The target was the UmuC domain-containing protein of an Altiarchaeales archaeon, possibly a single domain of it.

Target sequence: MEISNIGKSTGIKIDMGNANLLLIKADKGFIMCGYLDMETAEKLKDAACIVKGVKNFDDMLNGKIVKVTTNARELGIKEGMSGKDALKILEK

Starting minibinder: MRSRDGIDARTLLIVLLGMLKKELPKKGDKDVEELLERFEEALEEGDEREAIRLAEKIMDIVDSEEVGAARQFLRVVIEVWDDESS

The two are predicted to dock like this:
Amino acid sequence: MEISNIGKSTGIKIDMGNANLLLIKADKGFIMCGYLDMETAEKLKDAACIVKGVKNFDDMLNGKIVKVTTNARELGIKEGMSGKDALKILEK
Amino acid sequence: MRSRDGIDARTLLIVLLGMLKKELPKKGDKDVEELLERFEEALEEGDEREAIRLAEKIMDIVDSEEVGAARQFLRVVIEVWDDESS
């Protein structure tokens, strides 16, 4: 498990063998790779969003959000937004 | 508040629950389905210790081939939770 500072947030990278699990945890919520089950995150009322097809944190920040929970949408996060812009919202 | 020293166990447990839901058969063992519901309820209540206990119980019941990613990830969750408790 690798833990990194990403701006004001914490990035976590875990080698799962076949792929990396990637997550960036901010104050108001988190950005996740495709491992996240959106139904679960929605039920637990987390502000969460997904970027798919990522190998590292740069991919997450430069990629586009493809799924957003209701609470993340209420913060202003939308599909098509860059991971970097979504992270700025989650860090506020 | 947000932890600046690392990752919190709650976030990892949410990920773990999602892994189990994806890896386990849609129509599976009723005992496992009940344990998954209790796992989700424990997270809703903020009871991370109970969520971990339930995840371990699921791992004791299911075939290791069905949940390889989740089993590997549970070891990470336990390490993080133990560090937070130290």
């Amino acid at each position: 498990m690798e833990i990194s500072n990403i701006g004001k947030s914490t990035g976590i990278k875990i080698d799962m063998g076949n792929a990396n699990l990637l997550l960036i945890k901010a104050d108001k919520g988190f950005i996740m790779c495709g491992y996240l089950d959106m139904e679960t995150a929605e039920k637990l009322k987390d502000a969460a969003c997904i970027v798919k097809g990522v190998k590292n944190f740069d991919d997450m920040l430069n990629g586009k959000i493809v799924k957003v929970t209701t609470n993340a949408r209420e913060l202003g996060i939308k599909e098509g937004m860059s991971g970097k812009d979504a992270l700025k919202i989650l860090e506020k | 508040m947000r932890s600046r020293d690392g990752i919190d166990a709650r976030t990892l447990l949410i990920v773990l629950l999602g892994m189990l839901k994806k890896e386990l058969p849609k129509k599976g063992d009723k005992d496992v389905e009940e344990l998954l519901e209790r796992f989700e309820e424990a997270l809703e209540e903020g009871d991370e210790r109970e969520a971990i206990r339930l995840a371990e119980k699921i791992m004791d019941i299911v075939d290791s081939e069905e949940v390889g990613a989740a089993r590997q990830f549970l070891r990470v969750v336990i390490e993080v939770w133990d560090d937070e408790s130290s």

Every structure and effect on binding here was a model's prediction, presumably a fair guess but never measured.

The first mutant, K22R, left computed binding about level. Arginine in the binder's first helix kept the hydrogen bond to the target's G34 backbone, added one to L36, and leaned on Y35 instead of D37. The starting sequence remained the working design.

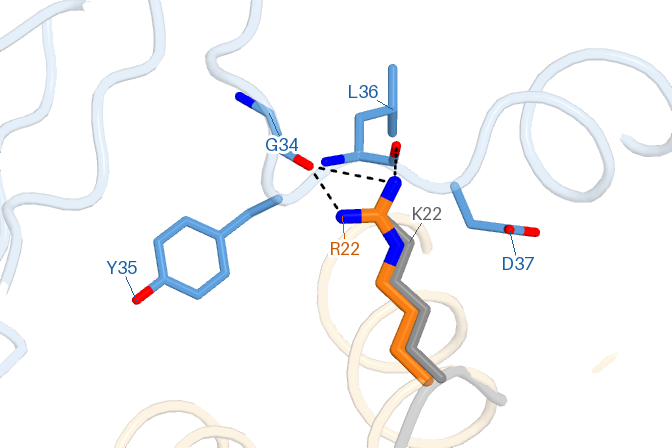
K22R beside target G34, Y35, L36 and D37, with the old side chain in gray, the new in orange and target residues in blue. Dashes in these pictures mark polar contacts in a single prediction; the text follows the consensus of the predictions, so the two can differ.

V76I, in the fourth helix, ranked about the same and was not kept. Isoleucine met the same target residues as valine, M1 and I14, so the extra carbon found no new partner.

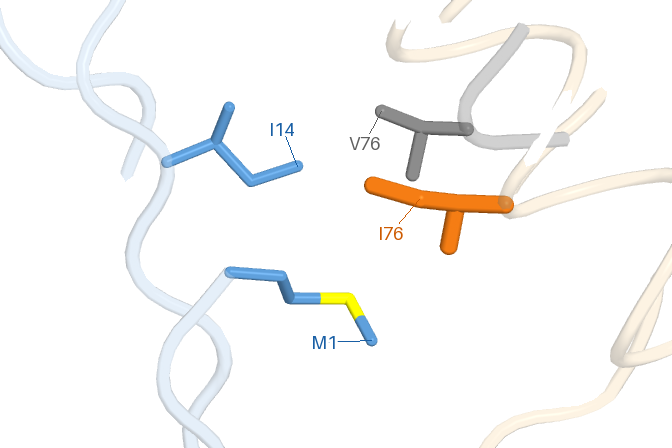
V76I with target M1 and I14.

The calculation was indifferent to M1S+E44K. The binder's first residue lost only a faint contact with target D27. In the second helix, lysine rested against target L44 as glutamate had, suggesting that the side chain's carbon stem mattered more than its charge.

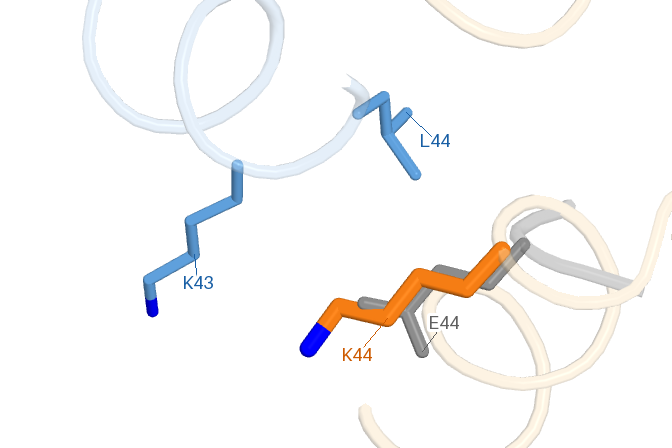
E44K with target K43 and L44.

With D5K+I14F+G18S, computed binding went up sharply. In the first helix, isoleucine 14 had lain against target L44, whereas phenylalanine also reached F30, M32, L36, T40 and A41, apparently filling a largely hydrophobic pocket. Glycine 18 had only brushed the target, but serine touched its L36 and hydrogen-bonded to its D37 backbone. Loop residue 5, previously without a steady partner, made a backbone hydrogen bond to target T10. The replacements could not be credited separately, and together they became the working design.

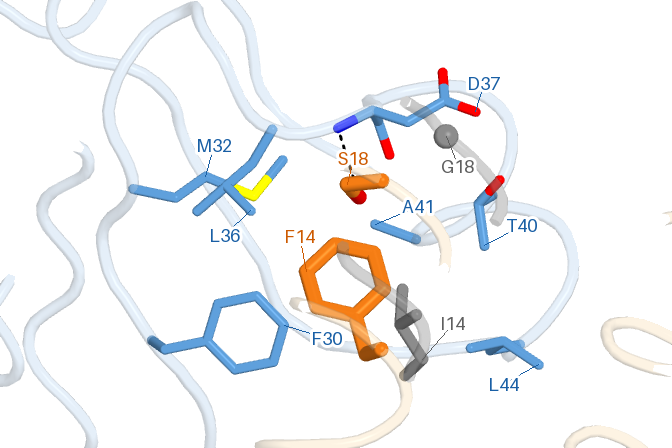
I14F+G18S with target F30, M32, L36, D37, T40, A41 and L44.

E40H was computed to be neutral and was set aside. The second-helix glutamate gave up a hydrogen bond to target T40 and a salt bridge to K43, while histidine settled against K43 and L44. The new packing may have offset the lost polar contacts.

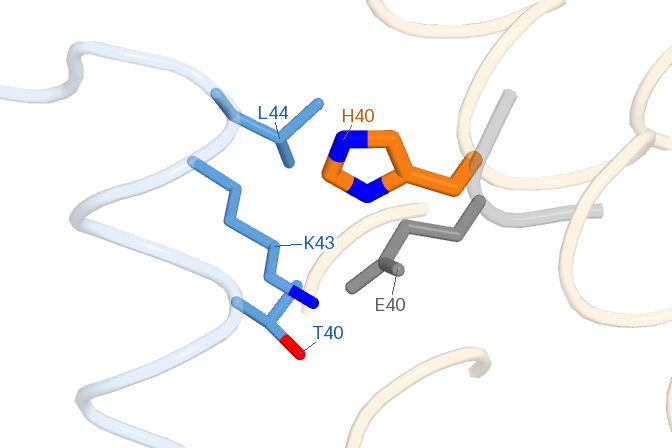
E40H with target T40, K43 and L44.

S18R was disfavored by the calculation. Arginine still touched target L36, but its hydrogen bond went to the backbone of Y35 instead of D37. The binder's V15 also lost target L36, and its K21 lost a salt bridge to target D37, as though the long side chain had shifted the helix.

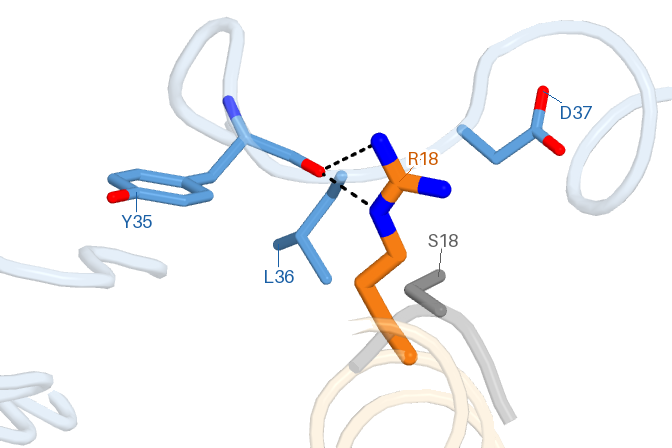
S18R with target Y35, L36 and D37.

S18W also ranked worse than the working design. Tryptophan spread over target L21, Y35, L36 and D37 and bonded to the Y35 backbone, but binder T11 and V15 lost target L23 and L36, respectively. Both large residues at 18 seemed to gain contacts at their neighbors' expense, so serine stayed.

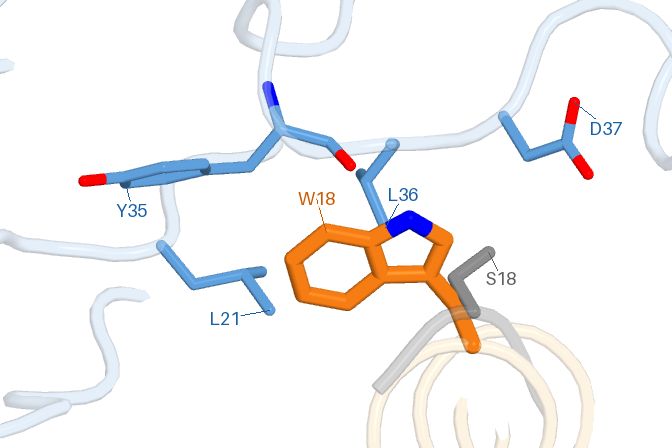
S18W with target L21, Y35, L36 and D37.

F14R+E40H was expected to reduce affinity. Arginine abandoned most of the phenylalanine's pocket, bonding to the target's L44 backbone and forming a salt bridge with D46, both of which the binder's R10 lost. Histidine again lay against target K43 and L44. Since E40H alone had been neutral, F14R was the likely cause, trading hydrophobic burial for polar contacts the binder already had.

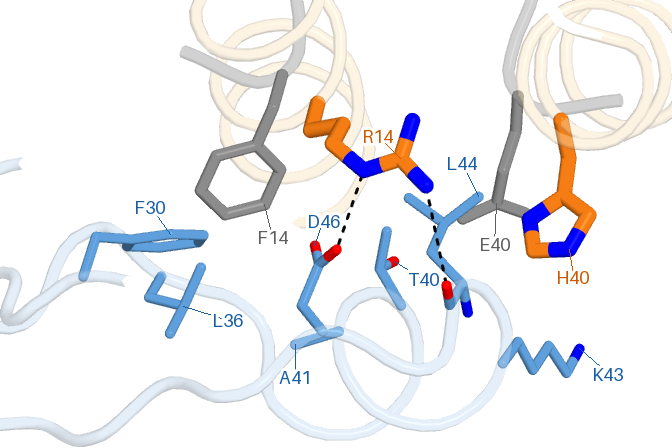
F14R+E40H with target F30, L36, T40, A41, K43, L44 and D46.

Computed binding went down with L12I+E44S. First-helix residue 12 only grazed the target before and after, while serine 44 largely lost the contact with target L44 that glutamate and lysine had both made. Serine may have been too short, although a β-branched isoleucine could also have disturbed the first helix. Neither was kept.

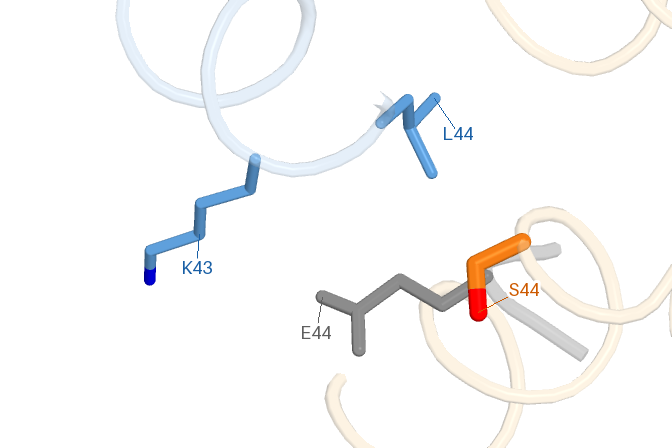
E44S with target K43 and L44.

E37K made no appreciable difference to the ranking and was not adopted. This second-helix position had no lasting target contact with either charge.

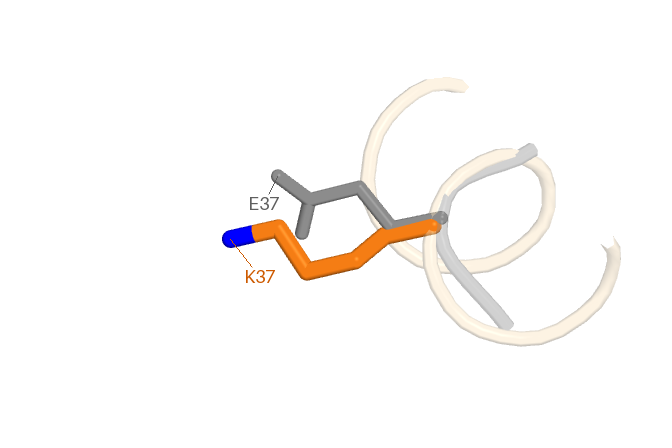
E37K, with no target residue near enough to be drawn.

T11W+F14H was computed to be strongly unfavorable. Tryptophan retained the threonine's contacts with target L23 and K25 and added I12 and F30. Histidine, however, withdrew from most of the pocket, lying by target L44 and hydrogen-bonding to D46. As with arginine, a polar residue at 14 seemed a poor match for the pocket, though the bulk at 11 may have shared the blame.

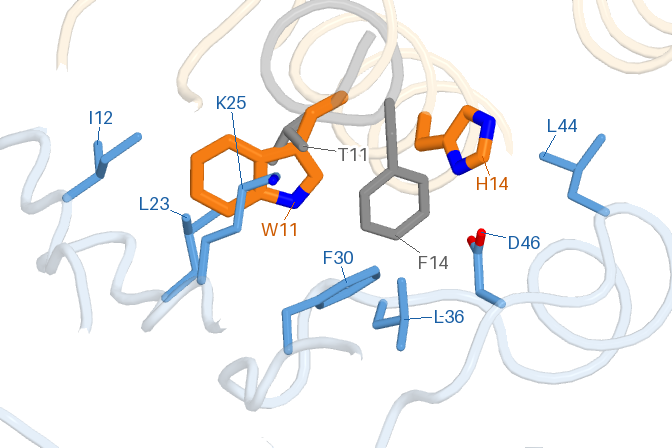
T11W+F14H with target I12, L23, K25, F30, L36, L44 and D46.

The mutant V15A+V76A ranked worse. Valine 15, in the first helix, had sat against target L21 and L36, whereas alanine only skimmed L21, L23 and M32. Residue 76 still reached target M1. The contacts thus pointed to lost hydrophobic packing at 15, without isolating it.

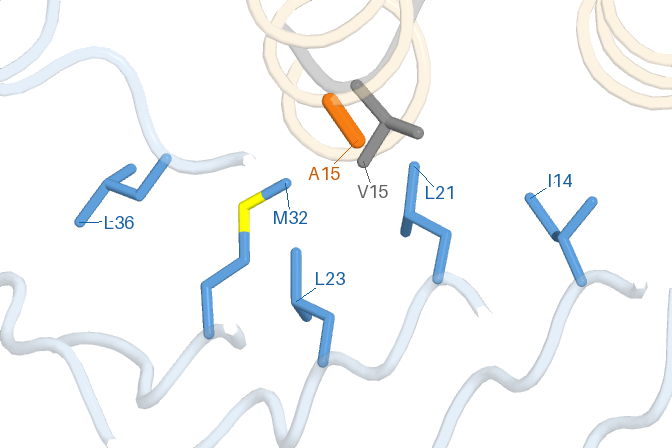
V15A with target I14, L21, L23, M32 and L36.

The calculation disfavored I7K+F73A. The loop isoleucine had rested on target T10 and I12, but lysine made only glancing contact with K25 and D27. In the fourth helix, alanine scarcely reached target M1 and I14, which phenylalanine had covered. Either loss of nonpolar contact could have been responsible, and both original residues stayed.

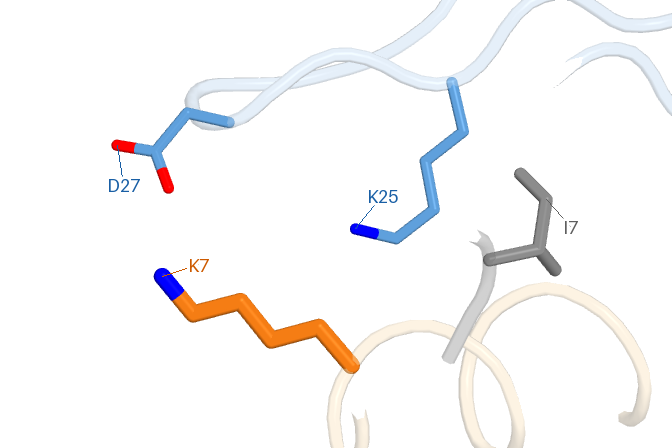
I7K with target K25 and D27, the old binder overlaid on the new pose.

G6H was expected to enhance affinity and was carried into the working design. Like glycine, histidine made only marginal contact with target T10, so its own contacts did not explain the gain. Elsewhere, binder D8 formed a salt bridge with target K25, and binder R10 and L17 met target L44 and T40, respectively. Replacing a flexible glycine may have steadied the loop.

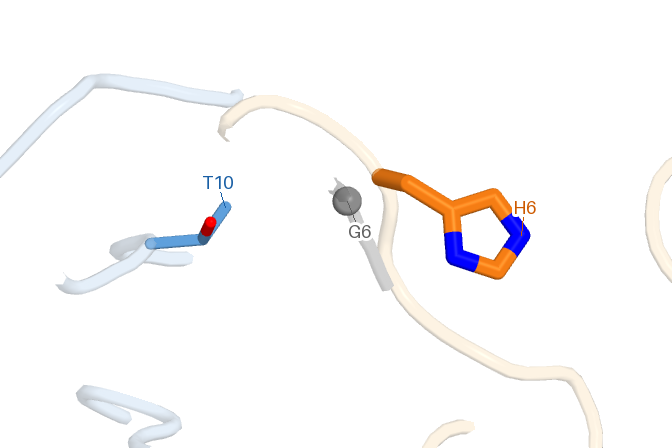
G6H with target T10.

V76Q left computed binding essentially unchanged and was not retained. Glutamine lay against target M1 just as valine had, suggesting that this contact did not require a strictly hydrophobic residue.

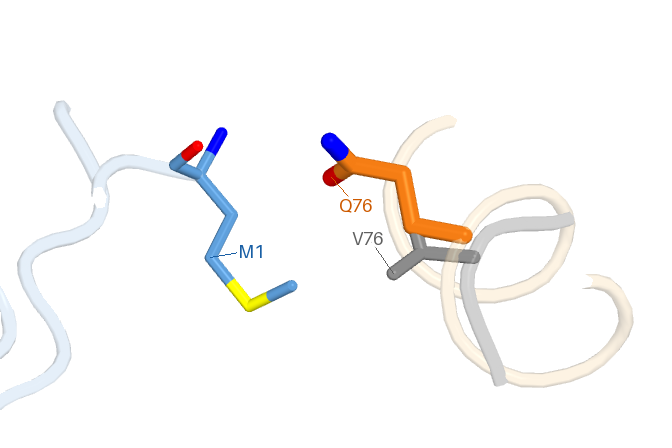
V76Q with target M1.

Computed binding fell steeply with V15W. Tryptophan contacted target I12, L21, L22 and L23 but gave up L36. The binder also lost the hydrogen bond from S18 to the target's D37 backbone and the salt bridge from D8 to target K25. The ring was probably too large to fit without displacing the helix.

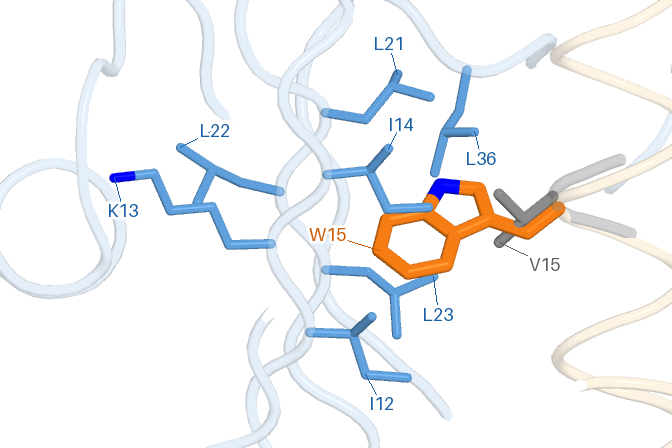
V15W with target I12, K13, I14, L21, L22, L23 and L36.

K5A+V15I was favored by the calculation and became the working design. Alanine kept the lysine's contact with target I3 and added S4. Isoleucine held on to target L21 and L36 while extending to I12 and L23, although binder F14 lost target L44. A modest enlargement at 15 plausibly filled space that alanine had left empty and tryptophan had overcrowded, but K5A may also have contributed.

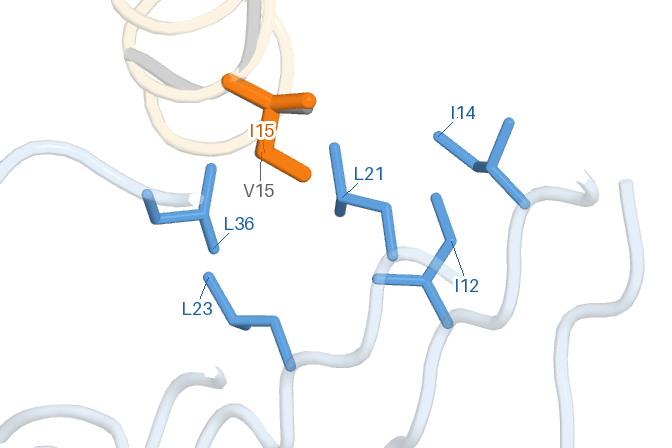
V15I with target I12, I14, L21, L23 and L36.

This last mutant was the best overall. It differed from the start by D5A+G6H+I14F+V15I+G18S, ranked far better, and had a confidently predicted interface.

Final minibinder: MRSRAHIDARTLLFILLSMLKKELPKKGDKDVEELLERFEEALEEGDEREAIRLAEKIMDIVDSEEVGAARQFLRVVIEVWDDESS

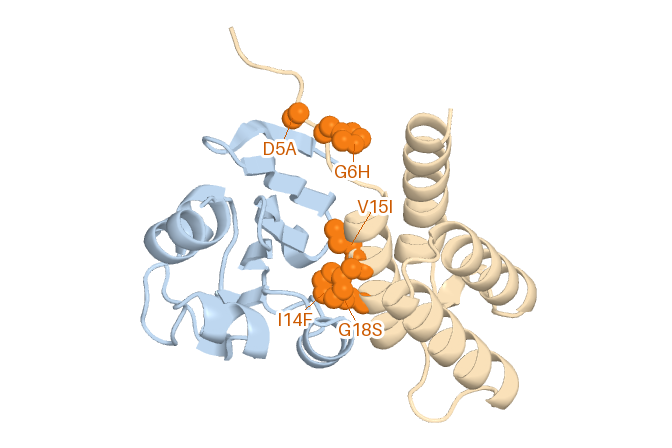
The final complex, with the target in pale blue, the binder in pale orange and side chains that differ from the start as orange spheres.

Overall, the predictions favored a first helix with closely fitted hydrophobic residues at its center: phenylalanine at 14, in the pocket lined by target F30, M32, L36, T40 and A41, and a medium aliphatic residue at 15, preferably isoleucine, against target I12, L21, L23 and L36. At 18 they favored a small serine able to bond to the target's D37 backbone, and in the preceding loop, histidine over glycine at 6. Salt bridges from binder R10 to target D46 and from binder K21 to target D37 flanked this core.

On the evidence of paired replacements, the predictions also favored keeping hydrophobic I7 and F73 in the binder and a side chain at 44 long enough to reach target L44. Binder positions 22, 37, 40 and 76 tolerated the single replacements tried. The calculation disfavored mutants with polar or charged residues at 14, a tiny or very bulky residue at 15, or large residues at 18, even when those side chains made new contacts of their own.